A glycine exposed on a helix, flanked by leucine, valine and tyrosine side chains, marks the binding site on this bacterial four helix bundle protein.

The target sequence is: MAGFKSFEDLQCWKKARKLRVFVSKQLIAKFPDNEKYNLTSQIRNSSRSVGNNIAEGFGRFHYQENIQFCRIGRGSLFETLDHGITASDEGYINDDILIELRIHHDKTLLVLNGYIKYLNEQKNT

The starting binder is a nanobody (VHH): QLQLVESGGGLVQAGGSMRLSCAASRNIRFYEMGWHRQAPGKQRELVAKILEGVPEYADSVKGRFTISRDNTKNTVYLQMNSLKVEDTAVYYCAASFMIYGRTYWGQGTQVTVSS

Folding the sequences together gives this model.
């Protein structure tokens, strides 16, 4: 019982959660209905995948497995930004909301990279 | 237990400068380091924080204060320039473990800005 933690305590997961809520509640609301099964679905899925992969990695026993899932999650973080840029290119969102997405991306990336570095150090000790 | 000890506070005239230091008892490599302040009768507020070399500042101090860290000395600094009477407060060093977010606090150092 001592030392038990949930993935919910991870700062990188908390940032990923804020990102997916932002996408769900603020970003895709601005997309036209004809994107429902295209860009809207794509960014919803990629934004959720960030947190999902962090949580799945946390559930693995080996540090290397955890790191690999975190790397997959980092890939989904960049995919989410790319979808947001696409939405901007199509004119669905203004520069201000793209900047807000970029802030979520940068904050999540910083803490996720820190977590990966931490896991690599724990693996080698 | 991470321990934080602030130093460098004191009395300074408005328009002056002061540098606060915060020495950590252990390696601060995986910590977000920060400074908060609490003026009499007010709530404690964030002044500045730094994670992985990326600083953030409260709007009230942007352009006047600079946070920095020296990982080889396990020390965080707050350079305060163009001080105003409203900067008078007890300044607290904070360290938040970047993985789980547990926060450790120093005991604080008084900064008094006289007109």
């Amino acid at each position: 019982m001592a030392g038990f933690k949930s993935f919910e305590d991870l700062q990188c997961w908390k940032k990923a959660r804020k990102l997916r809520v932002f996408v769900s509640k603020q970003l895709i609301a601005k997309f036209p209905d004809n994107e429902k099964y295209n860009l809207t679905s794509q960014i919803r899925n990629s934004s959720r995948s960030v947190g999902n992969n962090i949580a799945e990695g946390f559930g693995r026993f080996h540090y290397q497995e955890n790191i690999q899932f975190c790397r997959i999650g980092r890939g989904s973080l960049f995919e989410t930004l790319d979808h947001g840029i696409t939405a901007s290119d199509e004119g669905y969102i203004n520069d201000d909301i793209l900047i807000e997405l970029r802030i979520h991306h940068d904050k999540t990336l910083l803490v996720l990279n820190g977590y990966i570095k931490y896991l690599n150090e724990q693996k080698n000790t | 237990q991470l321990q934080l000890v602030e130093s460098g506070g004191g009395l300074v005239q408005a328009g002056g400068s002061m540098r606060l230091s915060c020495a950590a008892s252990r390696n601060i490599r995986f910590y977000e380091m920060g400074w908060h302040r609490q003026a009499p009768g007010k709530q404690r507020e964030l002044v500045a924080k730094i994670l992985e070399g990326v600083p953030e500042y409260a709007d009230s101090v942007k352009g006047r204060f600079t946070i920095s860290r020296d990982n080889t000395k396990n020390t965080v600094y707050l350079q305060m320039n163009s001080l105003k009477v409203e900067d008078t407060a007890v300044y607290y060093c904070a360290a938040s473990f970047m993985i789980y977010g547990r926060t450790y606090w120093g005991q604080g150092t008084q900064v008094t800005v006289s007109s």

Numbering runs sequentially along each chain and follows no antibody scheme. The structures are computed rather than measured, so every effect on binding is a prediction too.

That glycine is target G114, and the binder's M98, in CDR3, lies against it. Its neighbors F97, I99 and Y100 extend the interface from target Y115 and Y118 across to K5, D9, L10 and Q11. CDR1 meets target K117, Y118 and E121, while CDR2 covers L110 and also reaches K117. Each design is compared with the baseline, the best sequence up to that point, which at first is the starting nanobody.

Binding to the target is modeled for the M98H design, and the result is a large loss relative to the baseline. Methionine rests on target G114, whereas with histidine the binder finds no reliable placement. Glycine leaves the helix backbone uncovered, and a flexible, nonpolar chain probably fits that surface better than a rigid, polar ring.

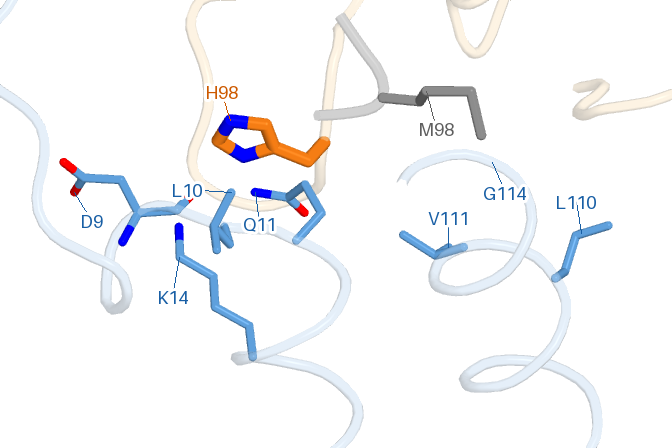
M98H is laid onto the earlier design's pose, with the old side chain in gray, the new one in orange and target residues, including Q11, L110, V111 and G114, in blue. Only one of the repeated predictions is pictured each time, with dashes for its possible hydrogen bonds; the text counts only contacts that most of the models share.

Next to the baseline, the Y100I design is predicted to bind about equally well. The CDR3 tyrosine lies along target K5, D9 and L10 and makes a backbone hydrogen bond with Q11. Isoleucine touches target F4 and D9 instead, and the binder's I99 also reaches F4. The new nonpolar contact may offset what is given up. The baseline keeps tyrosine.

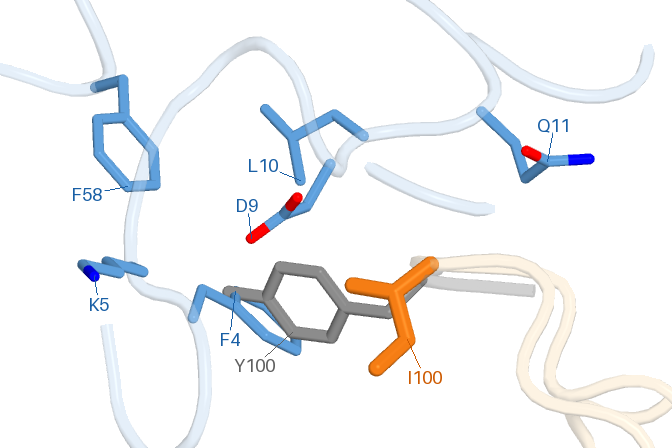
Y100I is shown with target F4, K5, D9, L10, Q11 and F58.

Carrying M98F, the nanobody is expected to be a far weaker binder than the baseline. The methionine contact with target G114 gives way to a complex too uncertain to interpret. Phenylalanine is nonpolar, so hydrophobicity alone seems insufficient here, and ring shape is the likelier problem.

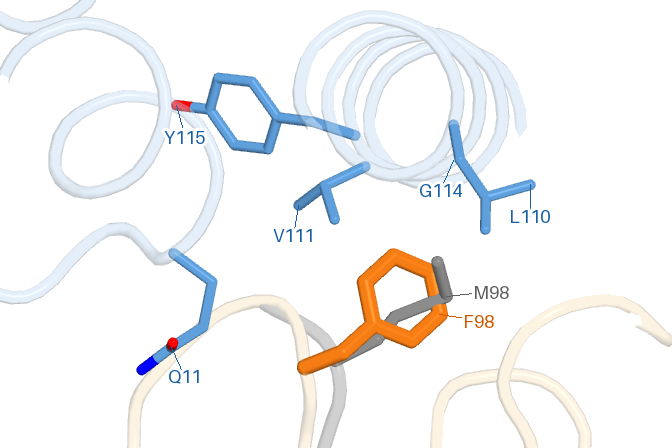
M98F is shown with target Q11, L110, V111, G114 and Y115.

For V54A, in CDR2, the computed result is a loss of binding relative to the baseline. Valine joins the binder's L51 and E52 around target L110, but the alanine design has no dependable bound arrangement. A methyl group may be too short to help cover that leucine.

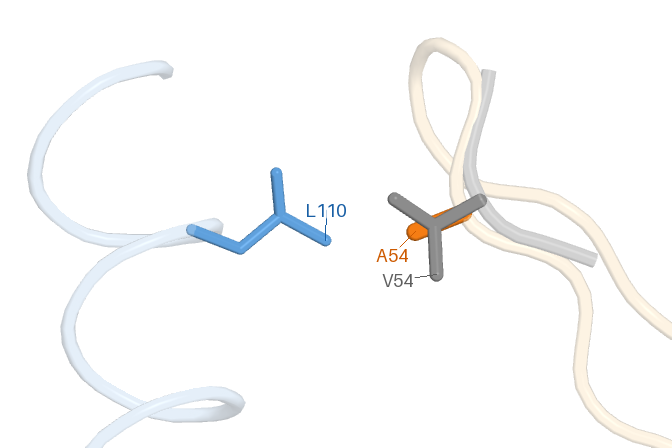
V54A is shown beside target L110.

Compared with the baseline, the R29E design is predicted to bind better. Arginine at this CDR1 position forms a salt bridge with target E121. Glutamate pairs with target K117 instead, and the binder's E52 loses its own bridge to that lysine. The new carboxylate also sits near the like charge of E121, so the contacts alone do not explain the gain. R29E is carried forward.

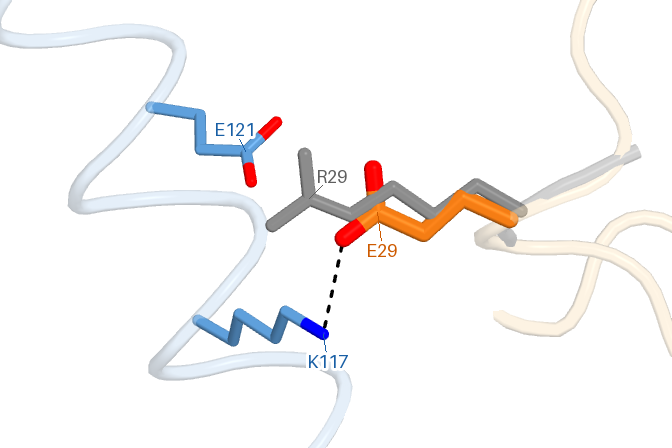
R29E is shown with target K117 and E121.

With E52F, the nanobody is expected to bind more weakly than the new baseline. This CDR2 residue moves from target L110 to V111 and G114, and the whole binder shifts. Binder L51 trades target L110 for Q11, V54 reaches target K107, and E56 forms a salt bridge with target K15. Meanwhile, binder M98 leaves G114 and I99 loses its main-chain hydrogen bond to Q11. The ring appears to compete for the surface that CDR3 occupies.

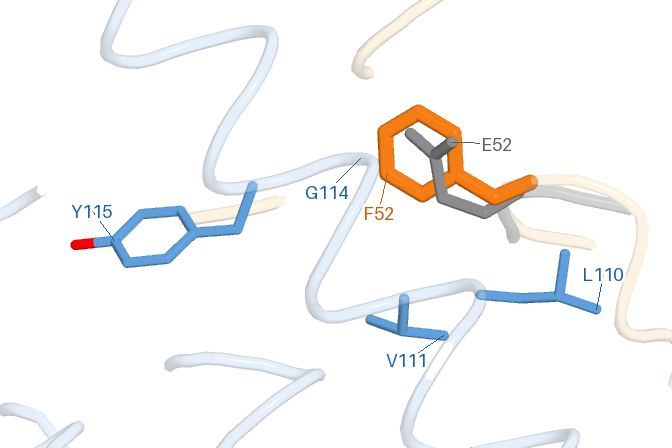
E52F is shown with target L110, V111, G114 and Y115, the old binder laid onto the new pose.

Modeling the F30M design gives a loss of binding relative to the baseline. The CDR1 phenylalanine spans target K117, Y118 and E121, while methionine retains only Y118. A broad ring probably covers the tyrosine and the aliphatic stems of its charged neighbors in a way that a narrow chain cannot.

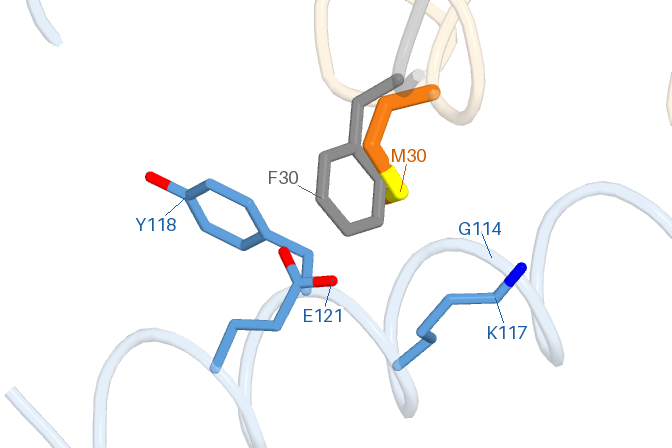
F30M is shown with target G114, K117, Y118 and E121.

Next to the baseline, the E52Y design is predicted to bind worse. Tyrosine keeps glutamate's contact with target L110 and extends to G114. Both aromatic substitutions at this position thus reach the glycine where binder M98 sits in the baseline, which suggests crowding, although losing the negative charge could also matter.

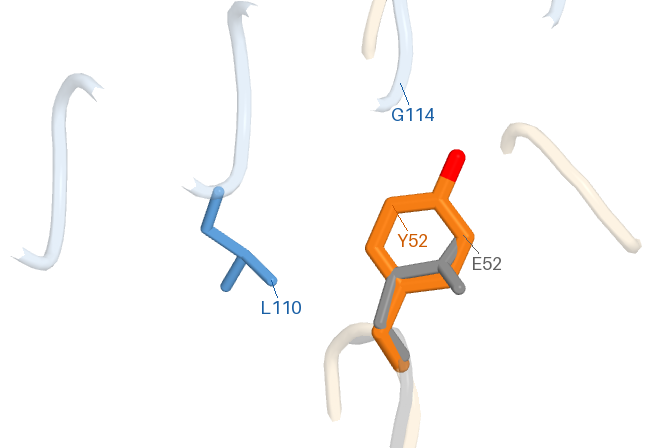
E52Y is shown with target L110 and G114.

Carrying Y100H, the nanobody is expected to be a much weaker binder than the baseline. Histidine touches only target F4, giving up the contacts with K5, D9 and L10 and the hydrogen bond with Q11. Since isoleucine is tolerated, the position seems to need nonpolar bulk more than it needs a ring.

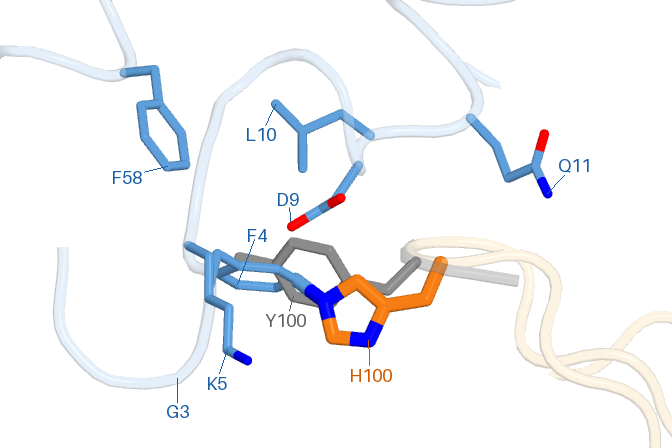
Y100H is shown among target residues including F4, K5, D9, L10 and Q11.

For the I99L design, computed binding shows a large loss relative to the baseline. Isoleucine nestles against target Y115 and Y118 while its main chain hydrogen bonds to that of Q11. With leucine, no convincing complex emerges. The two side chains are isomers, so the position of the branch probably matters, either for fitting the tyrosines or for holding the CDR3 backbone in place.

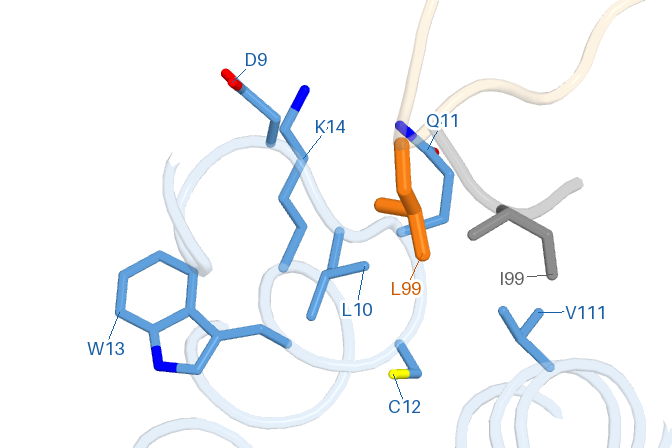
I99L is laid onto the earlier design's pose, near target residues including L10, Q11, W13 and V111.

Set against the baseline, the E29Q design is predicted to bind about as well. Glutamine exchanges the salt bridge with target K117 for a hydrogen bond to E121 and removes the like-charge pairing. Because a neutral residue serves equally, the earlier gain may owe more to removing arginine than to the bridge itself. The baseline keeps E29.

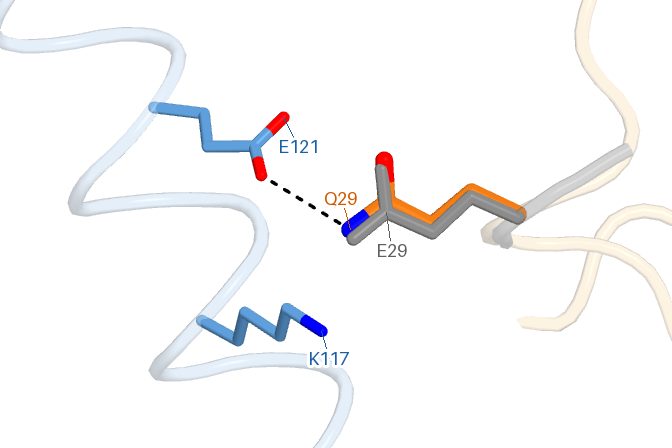
E29Q is shown with target K117 and E121.

With S96E, the nanobody is expected to bind more strongly than the baseline. The CDR3 serine has no consistent contact with the target, and glutamate only grazes target Q11. So light a touch does not account for the gain, which might come from loop conformation or longer-range electrostatics. S96E joins R29E in the baseline.

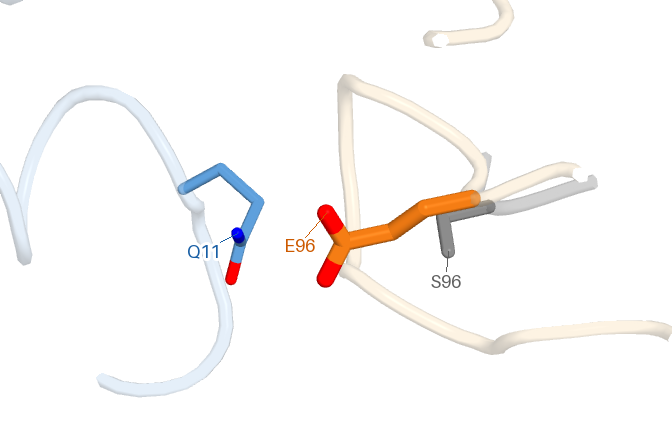
S96E is shown beside target Q11.

Binding is modeled for the R102E design, and the result is a gain over the baseline. Arginine at this CDR3 position makes no lasting target contact, whereas glutamate forms a salt bridge with target K5. Reversing the charge plausibly turns an unfavorable neighbor of that lysine into a partner. R102E is carried forward.

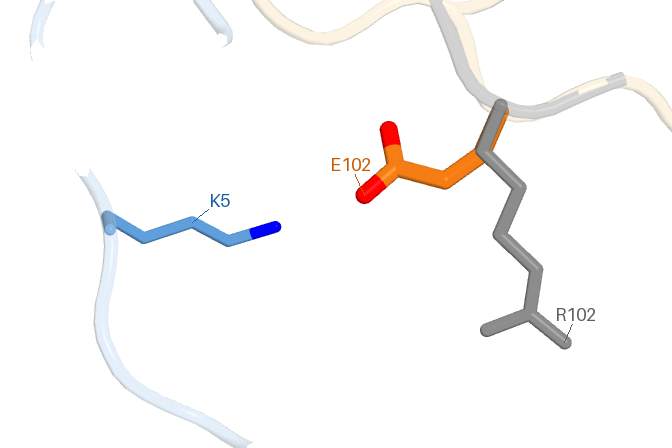
R102E is shown beside target K5.

Next to this baseline, the Y100E design is predicted to bind worse. Tyrosine here still lies along target K5, D9 and L10, though without its earlier hydrogen bond to Q11. Glutamate replaces that coverage with a salt bridge to K5, and binder E102 loses its own. The design seems to surrender nonpolar surface merely to pass the lysine from one partner to another.

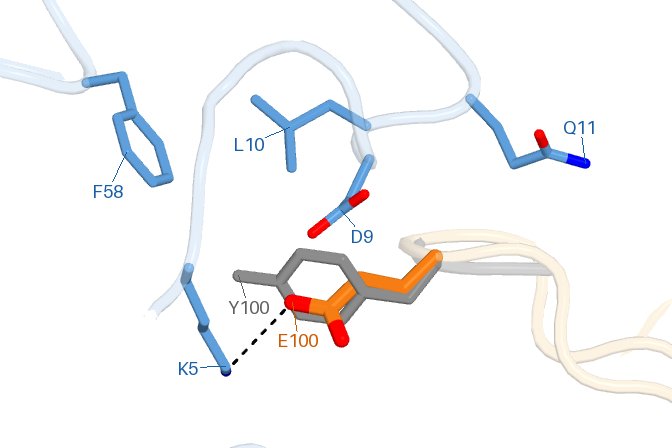
Y100E is shown with target K5, D9, L10, Q11 and F58.

Carrying M98Y, the nanobody is expected to be a far weaker binder than the baseline. Tyrosine rests on target G114 just as methionine does, so the contacts do not explain the drop. Taken with histidine and phenylalanine, it suggests that rings fit poorly here whatever their polarity.

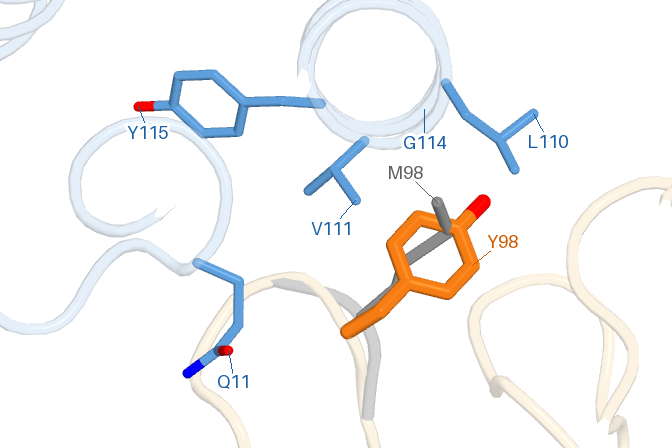
M98Y is shown with target Q11, L110, V111, G114 and Y115.

For G53S, the computed result is roughly parity with the baseline. Neither glycine nor serine at this CDR2 position stays in touch with the target, and the loop apparently has room for a small side chain. The baseline keeps glycine.

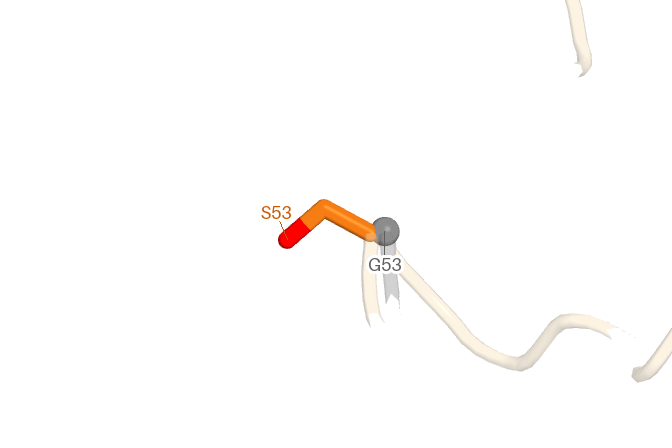
G53S is shown with no target residue close enough to draw.

Compared with the baseline, the I99Y design is predicted to bind far worse. Isoleucine fits against target Y115 and Y118 and pairs with the Q11 backbone, but the tyrosine design cannot be placed with any certainty. A position that rejects even leucine is probably too closely shaped for a large ring.

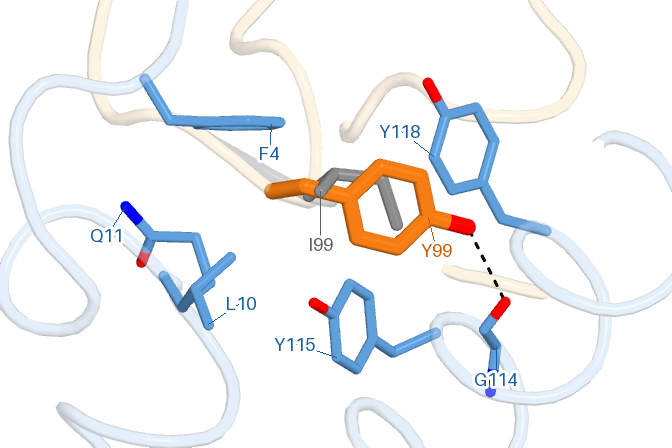
I99Y is shown among target residues including Q11, G114, Y115 and Y118.

With I99D, the nanobody is expected to bind much more weakly than the baseline. The same isoleucine contacts are at stake, and again the bound arrangement is unresolved. Aspartate lacks isoleucine's shape, and burying its charge against the target's tyrosines would likely add a desolvation cost.

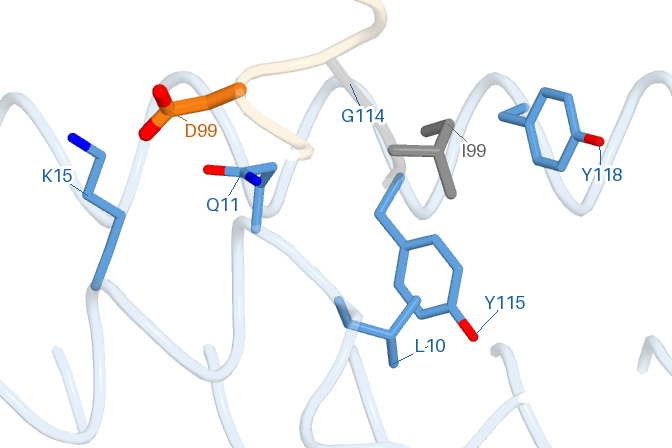
I99D is laid onto the earlier design's pose, near target residues including Q11, K15, Y115 and Y118.

Modeling the Y100D design gives a loss of binding relative to the baseline. Aspartate touches target F4 in place of K5, D9 and L10. Binder I99 also gains F4, while E102 loses its salt bridge with K5. This fits a preference for nonpolar bulk at position 100, although the contacts do not explain why histidine, on an earlier baseline, costs more than either acid.

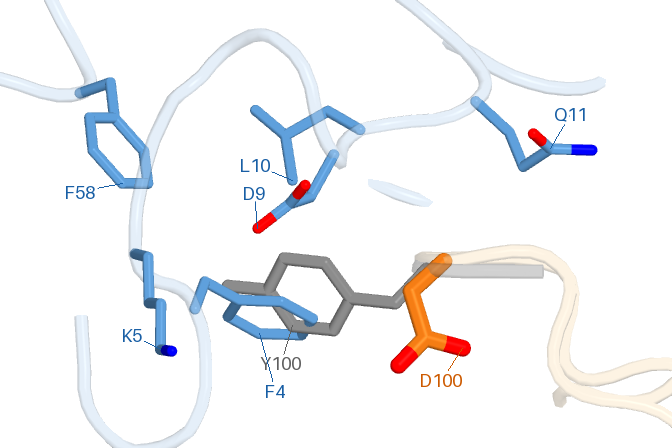
Y100D is shown with target F4, K5, D9, L10, Q11 and F58.

The best design overall is R29E+S96E+R102E, which has a confidently modeled interface and is predicted to bind far better than the starting nanobody.

Its sequence is: QLQLVESGGGLVQAGGSMRLSCAASRNIEFYEMGWHRQAPGKQRELVAKILEGVPEYADSVKGRFTISRDNTKNTVYLQMNSLKVEDTAVYYCAAEFMIYGETYWGQGTQVTVSS

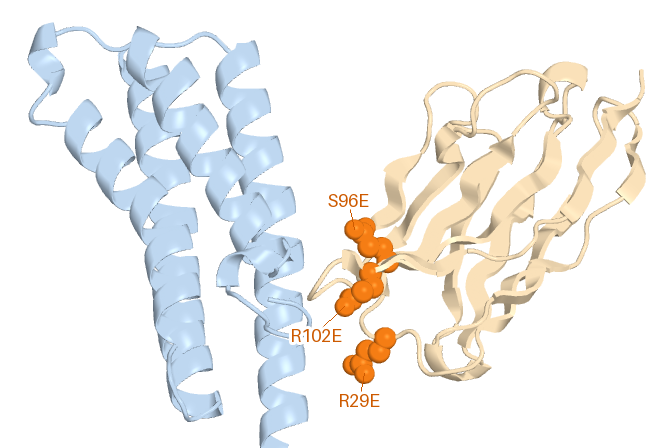
The whole final complex is shown with the target in pale blue, the binder in pale orange and the side chains of R29E+S96E+R102E as orange spheres.

Against this target, the predictions favor a closely fitted, nonpolar CDR3 core. Binder position 98 does best with a flexible methionine over target G114, and position 99 with isoleucine against target Y115 and Y118, its backbone paired with Q11. Position 100 takes a sizable hydrophobic residue, either tyrosine or isoleucine. Around that core, the models prefer phenylalanine at 30 across target K117, Y118 and E121, and valine at 54 on target L110. Binder L51 and F97 also make contact, but their importance is untested.

At the rim, the predictions favor replacing arginine and adding acidic side chains: glutamate at 102 facing target K5, glutamate or glutamine at 29, and glutamate at 96, for reasons the contacts leave open. They argue against rings at 98, aromatics at 52, smaller side chains at 30 or 54, histidine or acids at 100, and even a change as conservative as leucine at 99.